Scientist: The target is a LysM peptidoglycan-binding domain-containing protein from Megasphaera, possibly just one domain of it: MTLKKWAILVSVSALAGVAWGYCENQLKEKPTAPTVHVVEEGETVWSLARPIADRRGEDIRDTICQLMADNDIGIDAVIYPGQKIVIK

The starting minibinder is: SSLSMKKRRRVMRRLRPLIEEMVRKIAKKLRKLGPKGKKEAAINAAMDKVFARYVPRLLKAMGPDVDSPEAANEFLDLAYGTAKNQVKKALA

Here is the predicted structure of the unmutated complex.
């Protein structure tokens, strides 16, 4: 990974944090019913979080945080095929 | 990302000491604010400030298994979300 690539990543992350905080507040006030997702082969916490974050208009990092909290997912972010993931 | 689950677990193991170090620093900062430090905005501000300082170390710790910027972004997102969850647990 070159120095240019990681410098770009750092810059984008800092700006995105402020914008997503505002949008998150506007969207979180409209709760939907919880669902249960059964993990499929090849899925990760990140790949599950991406479409949820997009649907809610929130920062994927907050979606990951909430998924891990709601499902007691450990610091290693490991999930297994067949595991039931609650999506609130 | 095309990384195997074995490689992904290896990367997260490398990031864990840095994640734990960040969590301790962020929780320490937030505890000094008393009840205000439990508010989402305070948590996000402390997270953003400390996490930005750790990004170069996180990228270096990912090692050769992470060979694309897309994969690096995924691990940075995971590291942030994991750290925030751990900070909230530490403040509870």
């Amino acid at each position: 990974m070159t120095l240019k690539k990681w410098a770009i990543l750092v810059s984008v992350s800092a700006l995105a944090g402020v914008a997503w905080g505002y949008c998150e507040n506007q969207l979180k006030e409209k709760p939907t019913a919880p669902t249960v997702h059964v993990v499929e082969e090849g899925e990760t916490v990140w790949s599950l979080a991406r479409p949820i974050a997009d649907r809610r208009g929130e920062d994927i990092r907050d979606t990951i945080c909430q998924l891990m909290a709601d499902n007691d997912i450990g610091i290693d972010a490991v999930i297994y095929p067949g595991q039931k993931i609650v999506i609130k | 990302s095309s990384l195997s689950m074995k490689k992904r677990r290896r990367v997260m193991r490398r990031l864990r000491p840095l994640i734990e170090e960040m969590v301790r620093k962020i929780a320490k900062k937030l505890r000094k604010l008393g009840p205000k430090g439990k508010k989402e905005a305070a948590i996000n501000a402390a997270m953003d400030k400390v996490f930005a300082r750790y990004v170069p170390r996180l990228l270096k710790a990912m090692g050769p298994d992470v060979d694309s910027p897309e994969a690096a972004n995924e691990f940075l997102d995971l590291a942030y979300g994991t750290a925030k969850n751990q900070v909230k647990k530490a403040l509870a």

All structures here are predicted, and the binding outcomes are computed from them rather than measured.

The first mutant changes binder Asp77 to Glu. The aspartate, in helix 3, hydrogen-bonds to target Trp46 and rests against it, Ile60 and Arg61. Is predicted binding better, or not?

Colleague: Better, yes, so this becomes the running best. Glu77 keeps the hydrogen bond and the contacts with target Ile60 and Arg61. Binder Leu78 trades target Trp46 for Ala77, and binder Asn85 gains target Cys65. The longer side chain may let the helix settle more comfortably.

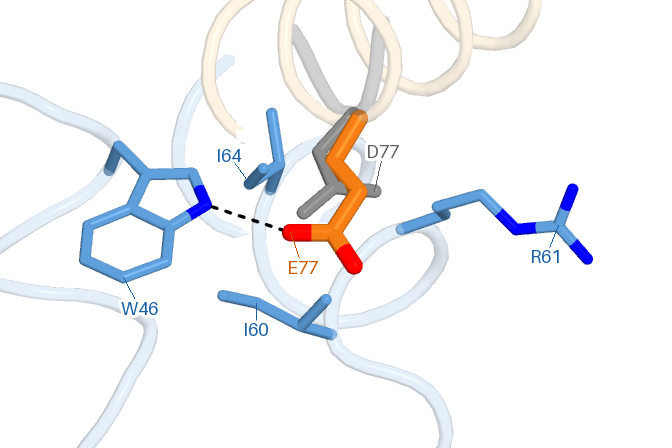
Binder Asp77 (gray) to Glu (orange), with target Trp46, Ile60, Arg61 and Ile64 in blue. Only one of the repeated predictions is pictured each time, with dashes for its possible hydrogen bonds; the text follows the consensus of the predictions, so the two can differ.

Scientist: Binder Glu74, also in helix 3, lies against target Trp46. Changing Glu74 to Asp would impair recognition. True?

Colleague: True, predicted recognition is badly impaired. Asp74 still meets Trp46, but the binder shifts, and its Met5 moves from target Thr44 to Pro81. The charge is unchanged, so side-chain reach may matter here.

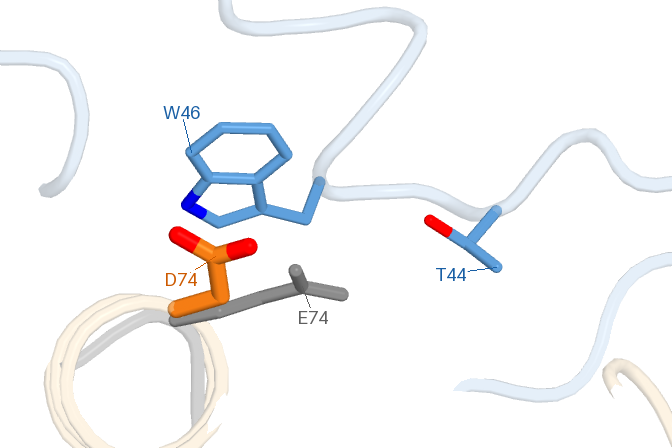
Binder Glu74 to Asp, with target Thr44 and Trp46.

Scientist: Binder Asn85, further along helix 3, touches target Cys65, Met68 and Ala69. What is the expected effect of Asn85 to Gly?

Colleague: It is expected to diminish binding greatly. No reliable bound arrangement emerges. Glycine removes the side chain covering that patch and may also loosen the binder's helix.

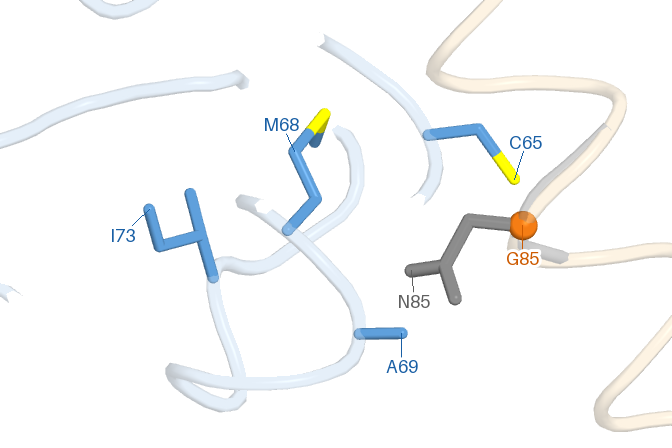
Binder Asn85 to Gly, overlaid on the earlier pose, with target Cys65, Met68 and Ala69.

Scientist: Take binder Thr82 to Phe together with Asn85 to Ile. The threonine, in helix 3, contacts target Met68 and Ile75, beside the asparagine's patch. Is predicted binding better?

Colleague: No, it's far worse, and the binder's placement becomes uncertain. Both swaps add hydrophobic surface, so their shapes may be at fault, though neither can be blamed alone.

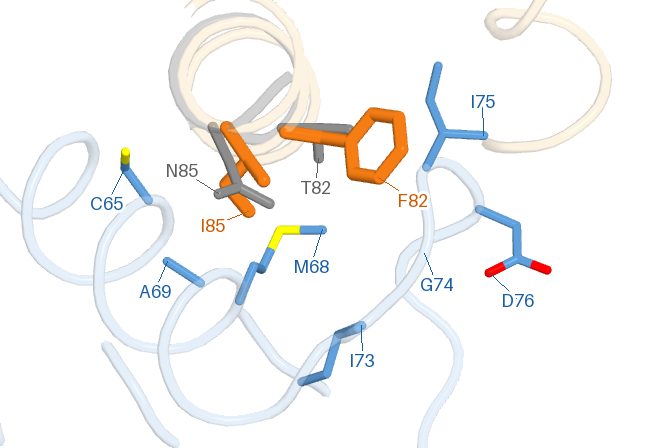
Binder Thr82 to Phe and Asn85 to Ile, overlaid on the earlier pose, with target Cys65, Met68, Ala69 and Ile75.

Scientist: Binder Leu78, in helix 3, sits among target Val45, Ile64 and Ala77. Suppose I say Leu78 to Arg would impair recognition. Is that true?

Colleague: True, and the predicted loss is large. The mutant finds no convincing position on the target. Putting a charge among those nonpolar side chains is probably costly.

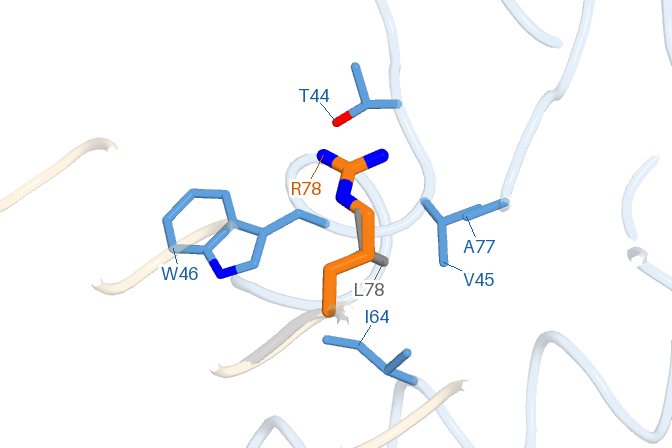
Binder Leu78 to Arg, overlaid on the earlier pose, with target Val45, Trp46, Ile64 and Ala77.

Scientist: Binder Glu77 hydrogen-bonds to target Trp46, while binder Asn85 covers target Cys65, Met68 and Ala69. Briefly, what should I expect from Glu77 to Ile with Asn85 to Lys?

Colleague: Expect much weaker binding. The complex is too uncertain to read contacts from. Isoleucine cannot make that hydrogen bond, which may contribute, but the two swaps' effects aren't separable.

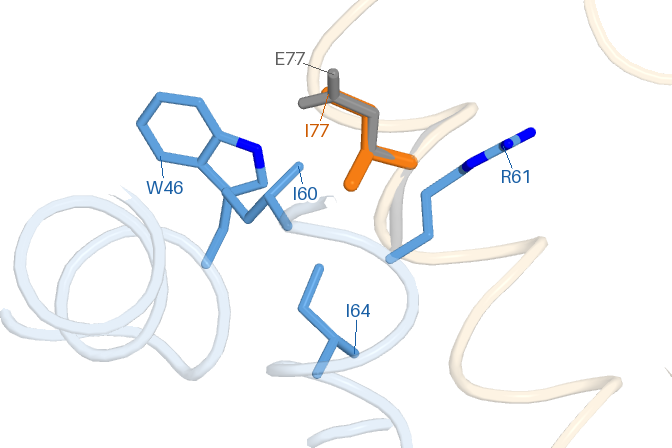
Binder Glu77 to Ile, overlaid on the earlier pose, with target Trp46, Ile60 and Arg61.

Scientist: Is modelled binding better after binder Thr82 to Gln, where the threonine meets target Met68 and Ile75?

Colleague: No, much worse, with no dependable docking. A longer polar side chain probably fits poorly between those hydrophobic residues.

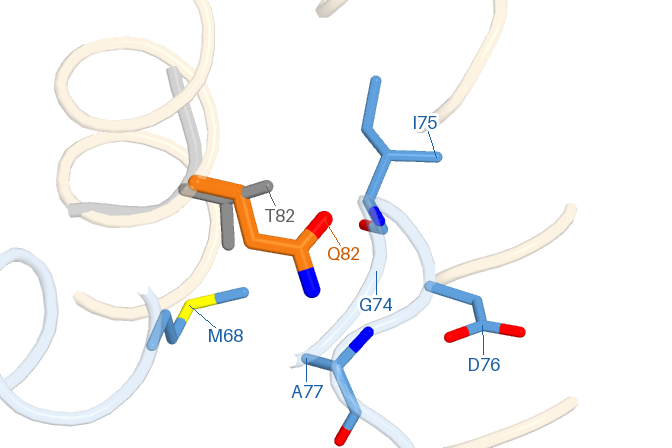
Binder Thr82 to Gln, overlaid on the earlier pose, with target Met68, Ile75 and Ala77.

Scientist: In helix 1, binder Met5 leans on target Thr44. Met5 to Tyr would impair recognition. True?

Colleague: True, recognition is predicted to suffer. Tyr5 only grazes target Ile79. The rigid ring seems unable to replace the flexible methionine's contact.

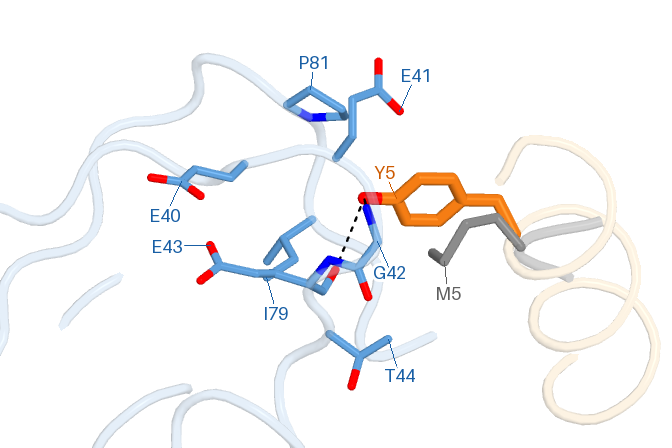
Binder Met5 to Tyr, with target Gly42, Thr44, Ile79 and Pro81.

Scientist: What is the expected effect of binder Glu20 to Gln plus Glu77 to Trp? Glu20, in helix 1, just brushes target Ile75, and Glu77 hydrogen-bonds to target Trp46.

Colleague: Binding is expected to fall sharply. Gln20 remains marginal. Trp77 lies against target Trp46, Ile60 and Arg61 without the hydrogen bond, and binder Leu78 loses target Ala77. The missing bond is a plausible cause, although the swap at 20 could contribute.

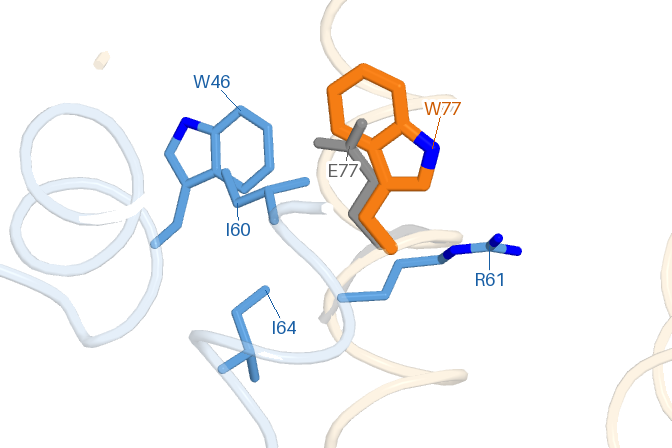
Binder Glu77 to Trp, with target Trp46, Ile60, Arg61 and Ile64.

Scientist: Binder Arg16, in helix 1, rests on target Ile75. Does Arg16 to Tyr give better predicted binding, or not?

Colleague: It's far worse, and no trustworthy pose results. In the starting design this arginine forms a salt bridge with target Asp76, so losing a positive charge near that acid may matter.

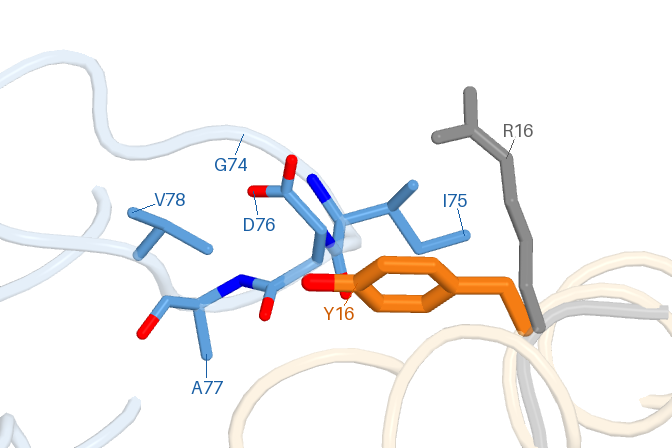
Binder Arg16 to Tyr, overlaid on the earlier pose, with target Ile75 and Asp76.

Scientist: One turn away, binder Met12 touches target Asp76. Met12 to Gln would impair recognition. True?

Colleague: Not true; predicted recognition improves, and Gln12 joins Glu77 in the running best. It keeps the Asp76 contact and hydrogen-bonds to the backbone of target Ile75. Binder Arg16 gains contact with Asp76, while binder Arg9 and Leu78 lose target Val78 and Ile64, respectively. An amide probably suits this polar spot better than methionine does.

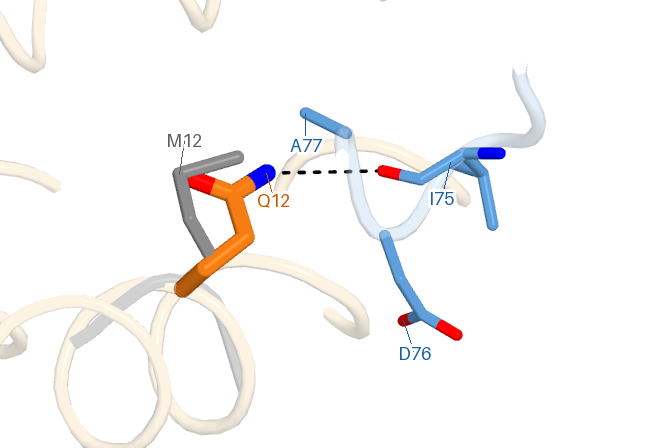
Binder Met12 to Gln, with the old binder overlaid on the new pose, beside target Ile75, Asp76 and Ala77.

Scientist: Binder Glu40, in helix 2, sits near the like-charged target Asp62. Binder Lys84, in helix 3, forms a salt bridge with that aspartate and touches target Cys65. What is expected of Glu40 to Asn with Lys84 to Tyr?

Colleague: A large drop in predicted binding. Where the binder sits is no longer clear. Losing the salt bridge may outweigh any relief from repulsion, but neither swap is seen alone.

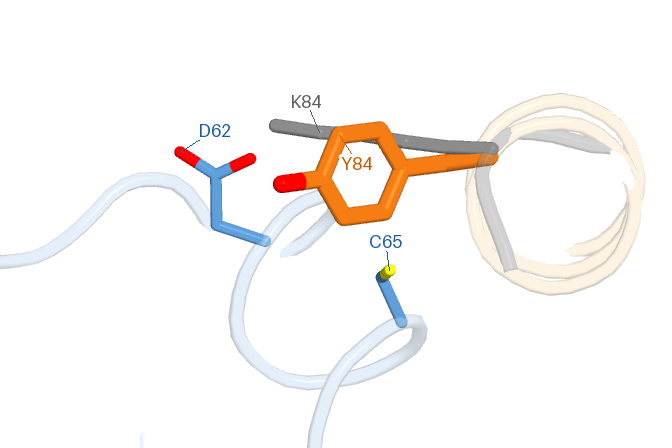
Binder Lys84 to Tyr, overlaid on the earlier pose, with target Asp62 and Cys65.

Scientist: Now take binder Thr82 to Ile and Asn85 to Phe. The threonine touches target Met68 and Ile75, and the asparagine touches target Cys65, Met68 and Ala69. Is predicted binding better?

Colleague: Better, yes, and both swaps enter the running best. Those contacts persist, and Ile82 adds target Ala77. Binder Leu78 regains target Ile64, though binder Gln12 loses its backbone hydrogen bond. The pair probably covers this hydrophobic surface more fully. The reverse arrangement, Phe82 with Ile85, fares badly on the earlier design, suggesting that where the bulk goes matters.

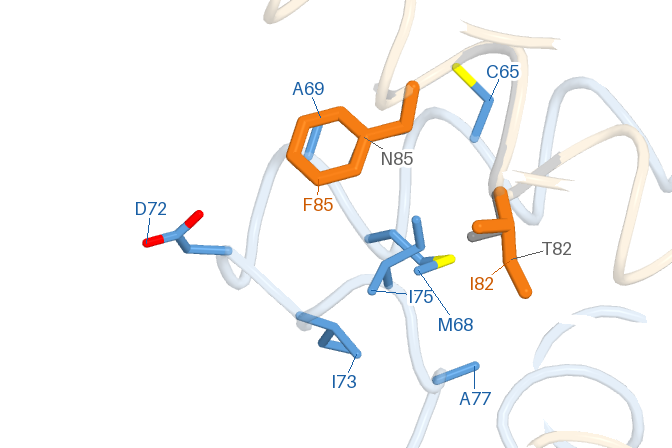
Binder Thr82 to Ile and Asn85 to Phe, with target Cys65, Met68, Ala69, Ile75 and Ala77.

Scientist: Binder Phe85 now covers target Cys65, Met68 and Ala69. Phe85 to Tyr would impair recognition. True?

Colleague: Not true; predicted recognition stays about steady, so Phe85 remains. Tyrosine keeps those contacts and adds a hydrogen bond to target Asp72. That bond may only repay the cost of taking the polar groups out of water.

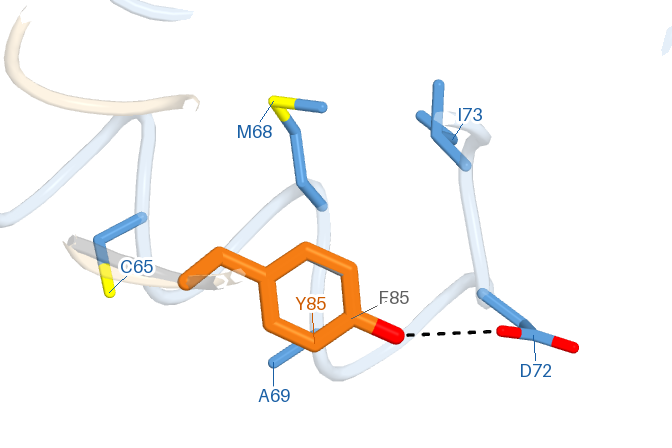
Binder Phe85 to Tyr, with target Cys65, Met68, Ala69 and Asp72.

Scientist: What is the expected effect of binder Glu74 to Arg with Phe85 to Trp? The glutamate touches target Trp46, and the phenylalanine covers the patch around target Met68.

Colleague: It is expected to diminish binding. Both positions keep their contacts, and Trp85 hydrogen-bonds to the backbone of target Ile73. Binder Met5 loses target Gly42 and Thr44, while binder Arg8 picks up Thr44 and binder Glu20 meets target Ile75. Binder Gln12 exchanges its packing against target Asp76 for a bond to that residue's backbone. These mixed changes don't identify a cause.

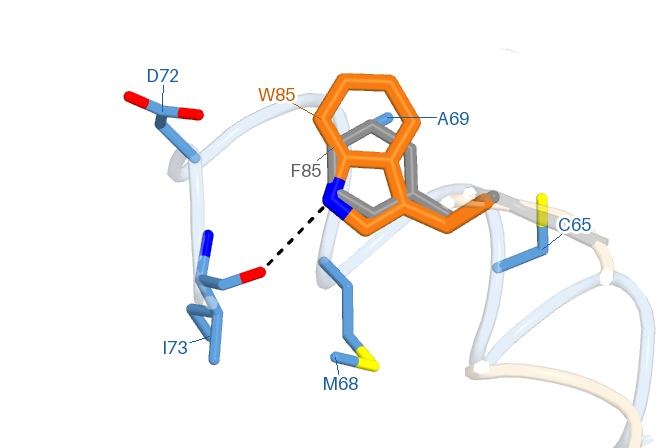
Binder Phe85 to Trp, with target Cys65, Met68, Ala69 and Ile73.

Scientist: Binder Phe85 sits on that same patch, and its neighbor Gln86 touches target Ile75. Is computed binding better after Phe85 to Arg with Gln86 to Phe?

Colleague: Not better; about unchanged, so the running best stands. Arg85 still contacts target Cys65, Met68 and Ala69, presumably through its hydrocarbon stem. Phe86 meets target Gly74 and Ile75, and binder Leu78 loses target Ala77. One swap could be offsetting the other.

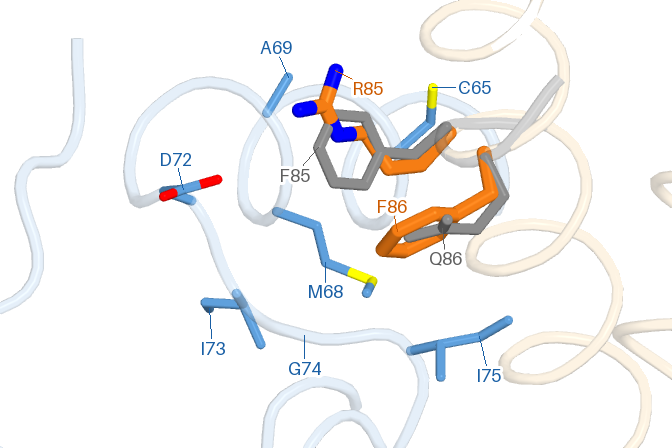
Binder Phe85 to Arg and Gln86 to Phe, with target Cys65, Met68, Ala69, Gly74 and Ile75.

Scientist: Changing binder Glu74 to Val, at its contact with target Trp46, would impair recognition. True?

Colleague: True, the prediction is poorer recognition. Val74 still touches Trp46, so the contacts don't explain it. Valine's weaker preference for helices might play a part.

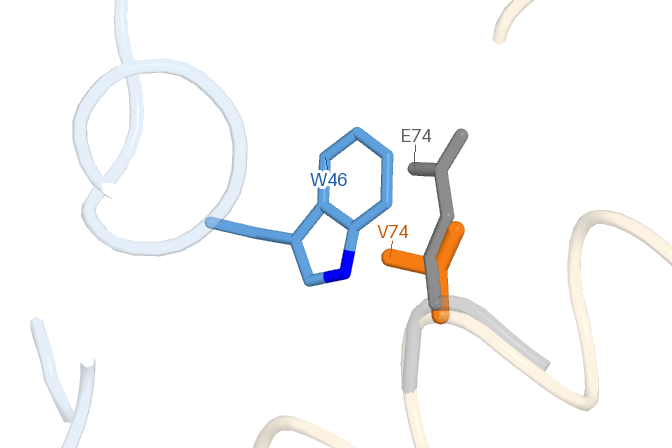
Binder Glu74 to Val, with target Trp46.

Scientist: And what is the expected effect of binder Glu74 to Tyr, against that same tryptophan?

Colleague: It is expected to diminish binding greatly. Tyr74 keeps the contact with target Trp46, and binder Glu20 gains target Ile75, so again the contacts offer no explanation. Glutamate's combination of length and charge may be what counts, since no replacement tried has both.

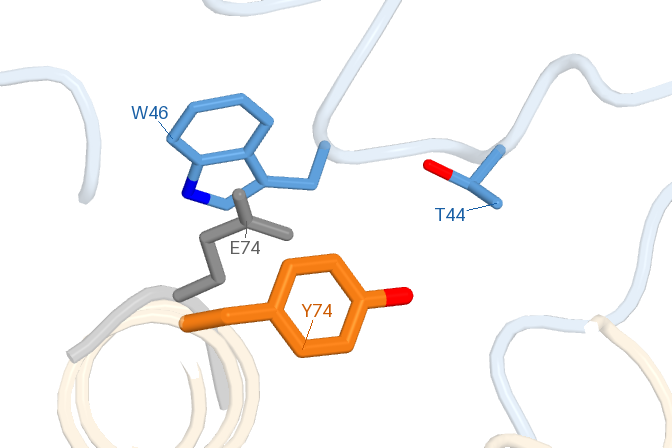
Binder Glu74 to Tyr, with target Thr44 and Trp46.

Scientist: Which design is best overall?

Colleague: The one carrying Met12 to Gln, Asp77 to Glu, Thr82 to Ile and Asn85 to Phe. Its predicted binding is far better than the starting design's, and its interface is modelled with confidence. Its sequence is: SSLSMKKRRRVQRRLRPLIEEMVRKIAKKLRKLGPKGKKEAAINAAMDKVFARYVPRLLKAMGPDVDSPEAANEFLELAYGIAKFQVKKALA

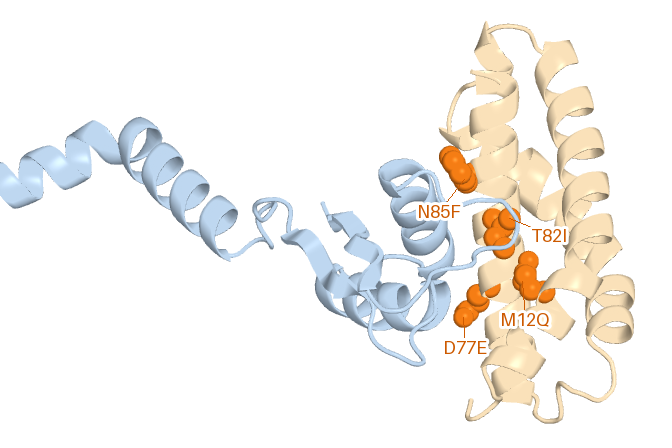
The final complex, with the target pale blue, the binder pale orange and side chains that differ from the start as orange spheres.

Scientist: So what does this target want from a binder?

Colleague: The predictions favor a well-fitted hydrophobic stripe along helix 3. Binder Leu78 sits among target Val45, Ile64 and Ala77, and binder Ile82 meets target Met68, Ile75 and Ala77. Alongside Ile82, position 85 takes Phe or Tyr over target Cys65, Met68 and Ala69, and tolerates Arg when paired with Phe86.

Around that stripe, they favor specific polar side chains. Binder Glu74 lies against target Trp46, binder Glu77 hydrogen-bonds to it, and binder Lys84 pairs with target Asp62. From helix 1, Gln12 and the positive Arg16 meet target Asp76, while the binder's flexible Met5 reaches target Gly42 and Thr44.

They disfavor arginine at binder position 78, glutamine at 82, glycine at 85, tyrosine at 5 or 16, and every replacement tried for Glu74. Paired swaps that remove the Glu77 hydrogen bond or the Lys84 salt bridge also fare badly, as does Phe82 with Ile85. Extra bulk or another hydrogen bond does not by itself improve predicted binding, which seems to depend on each side chain's shape and polarity matching its patch of the target.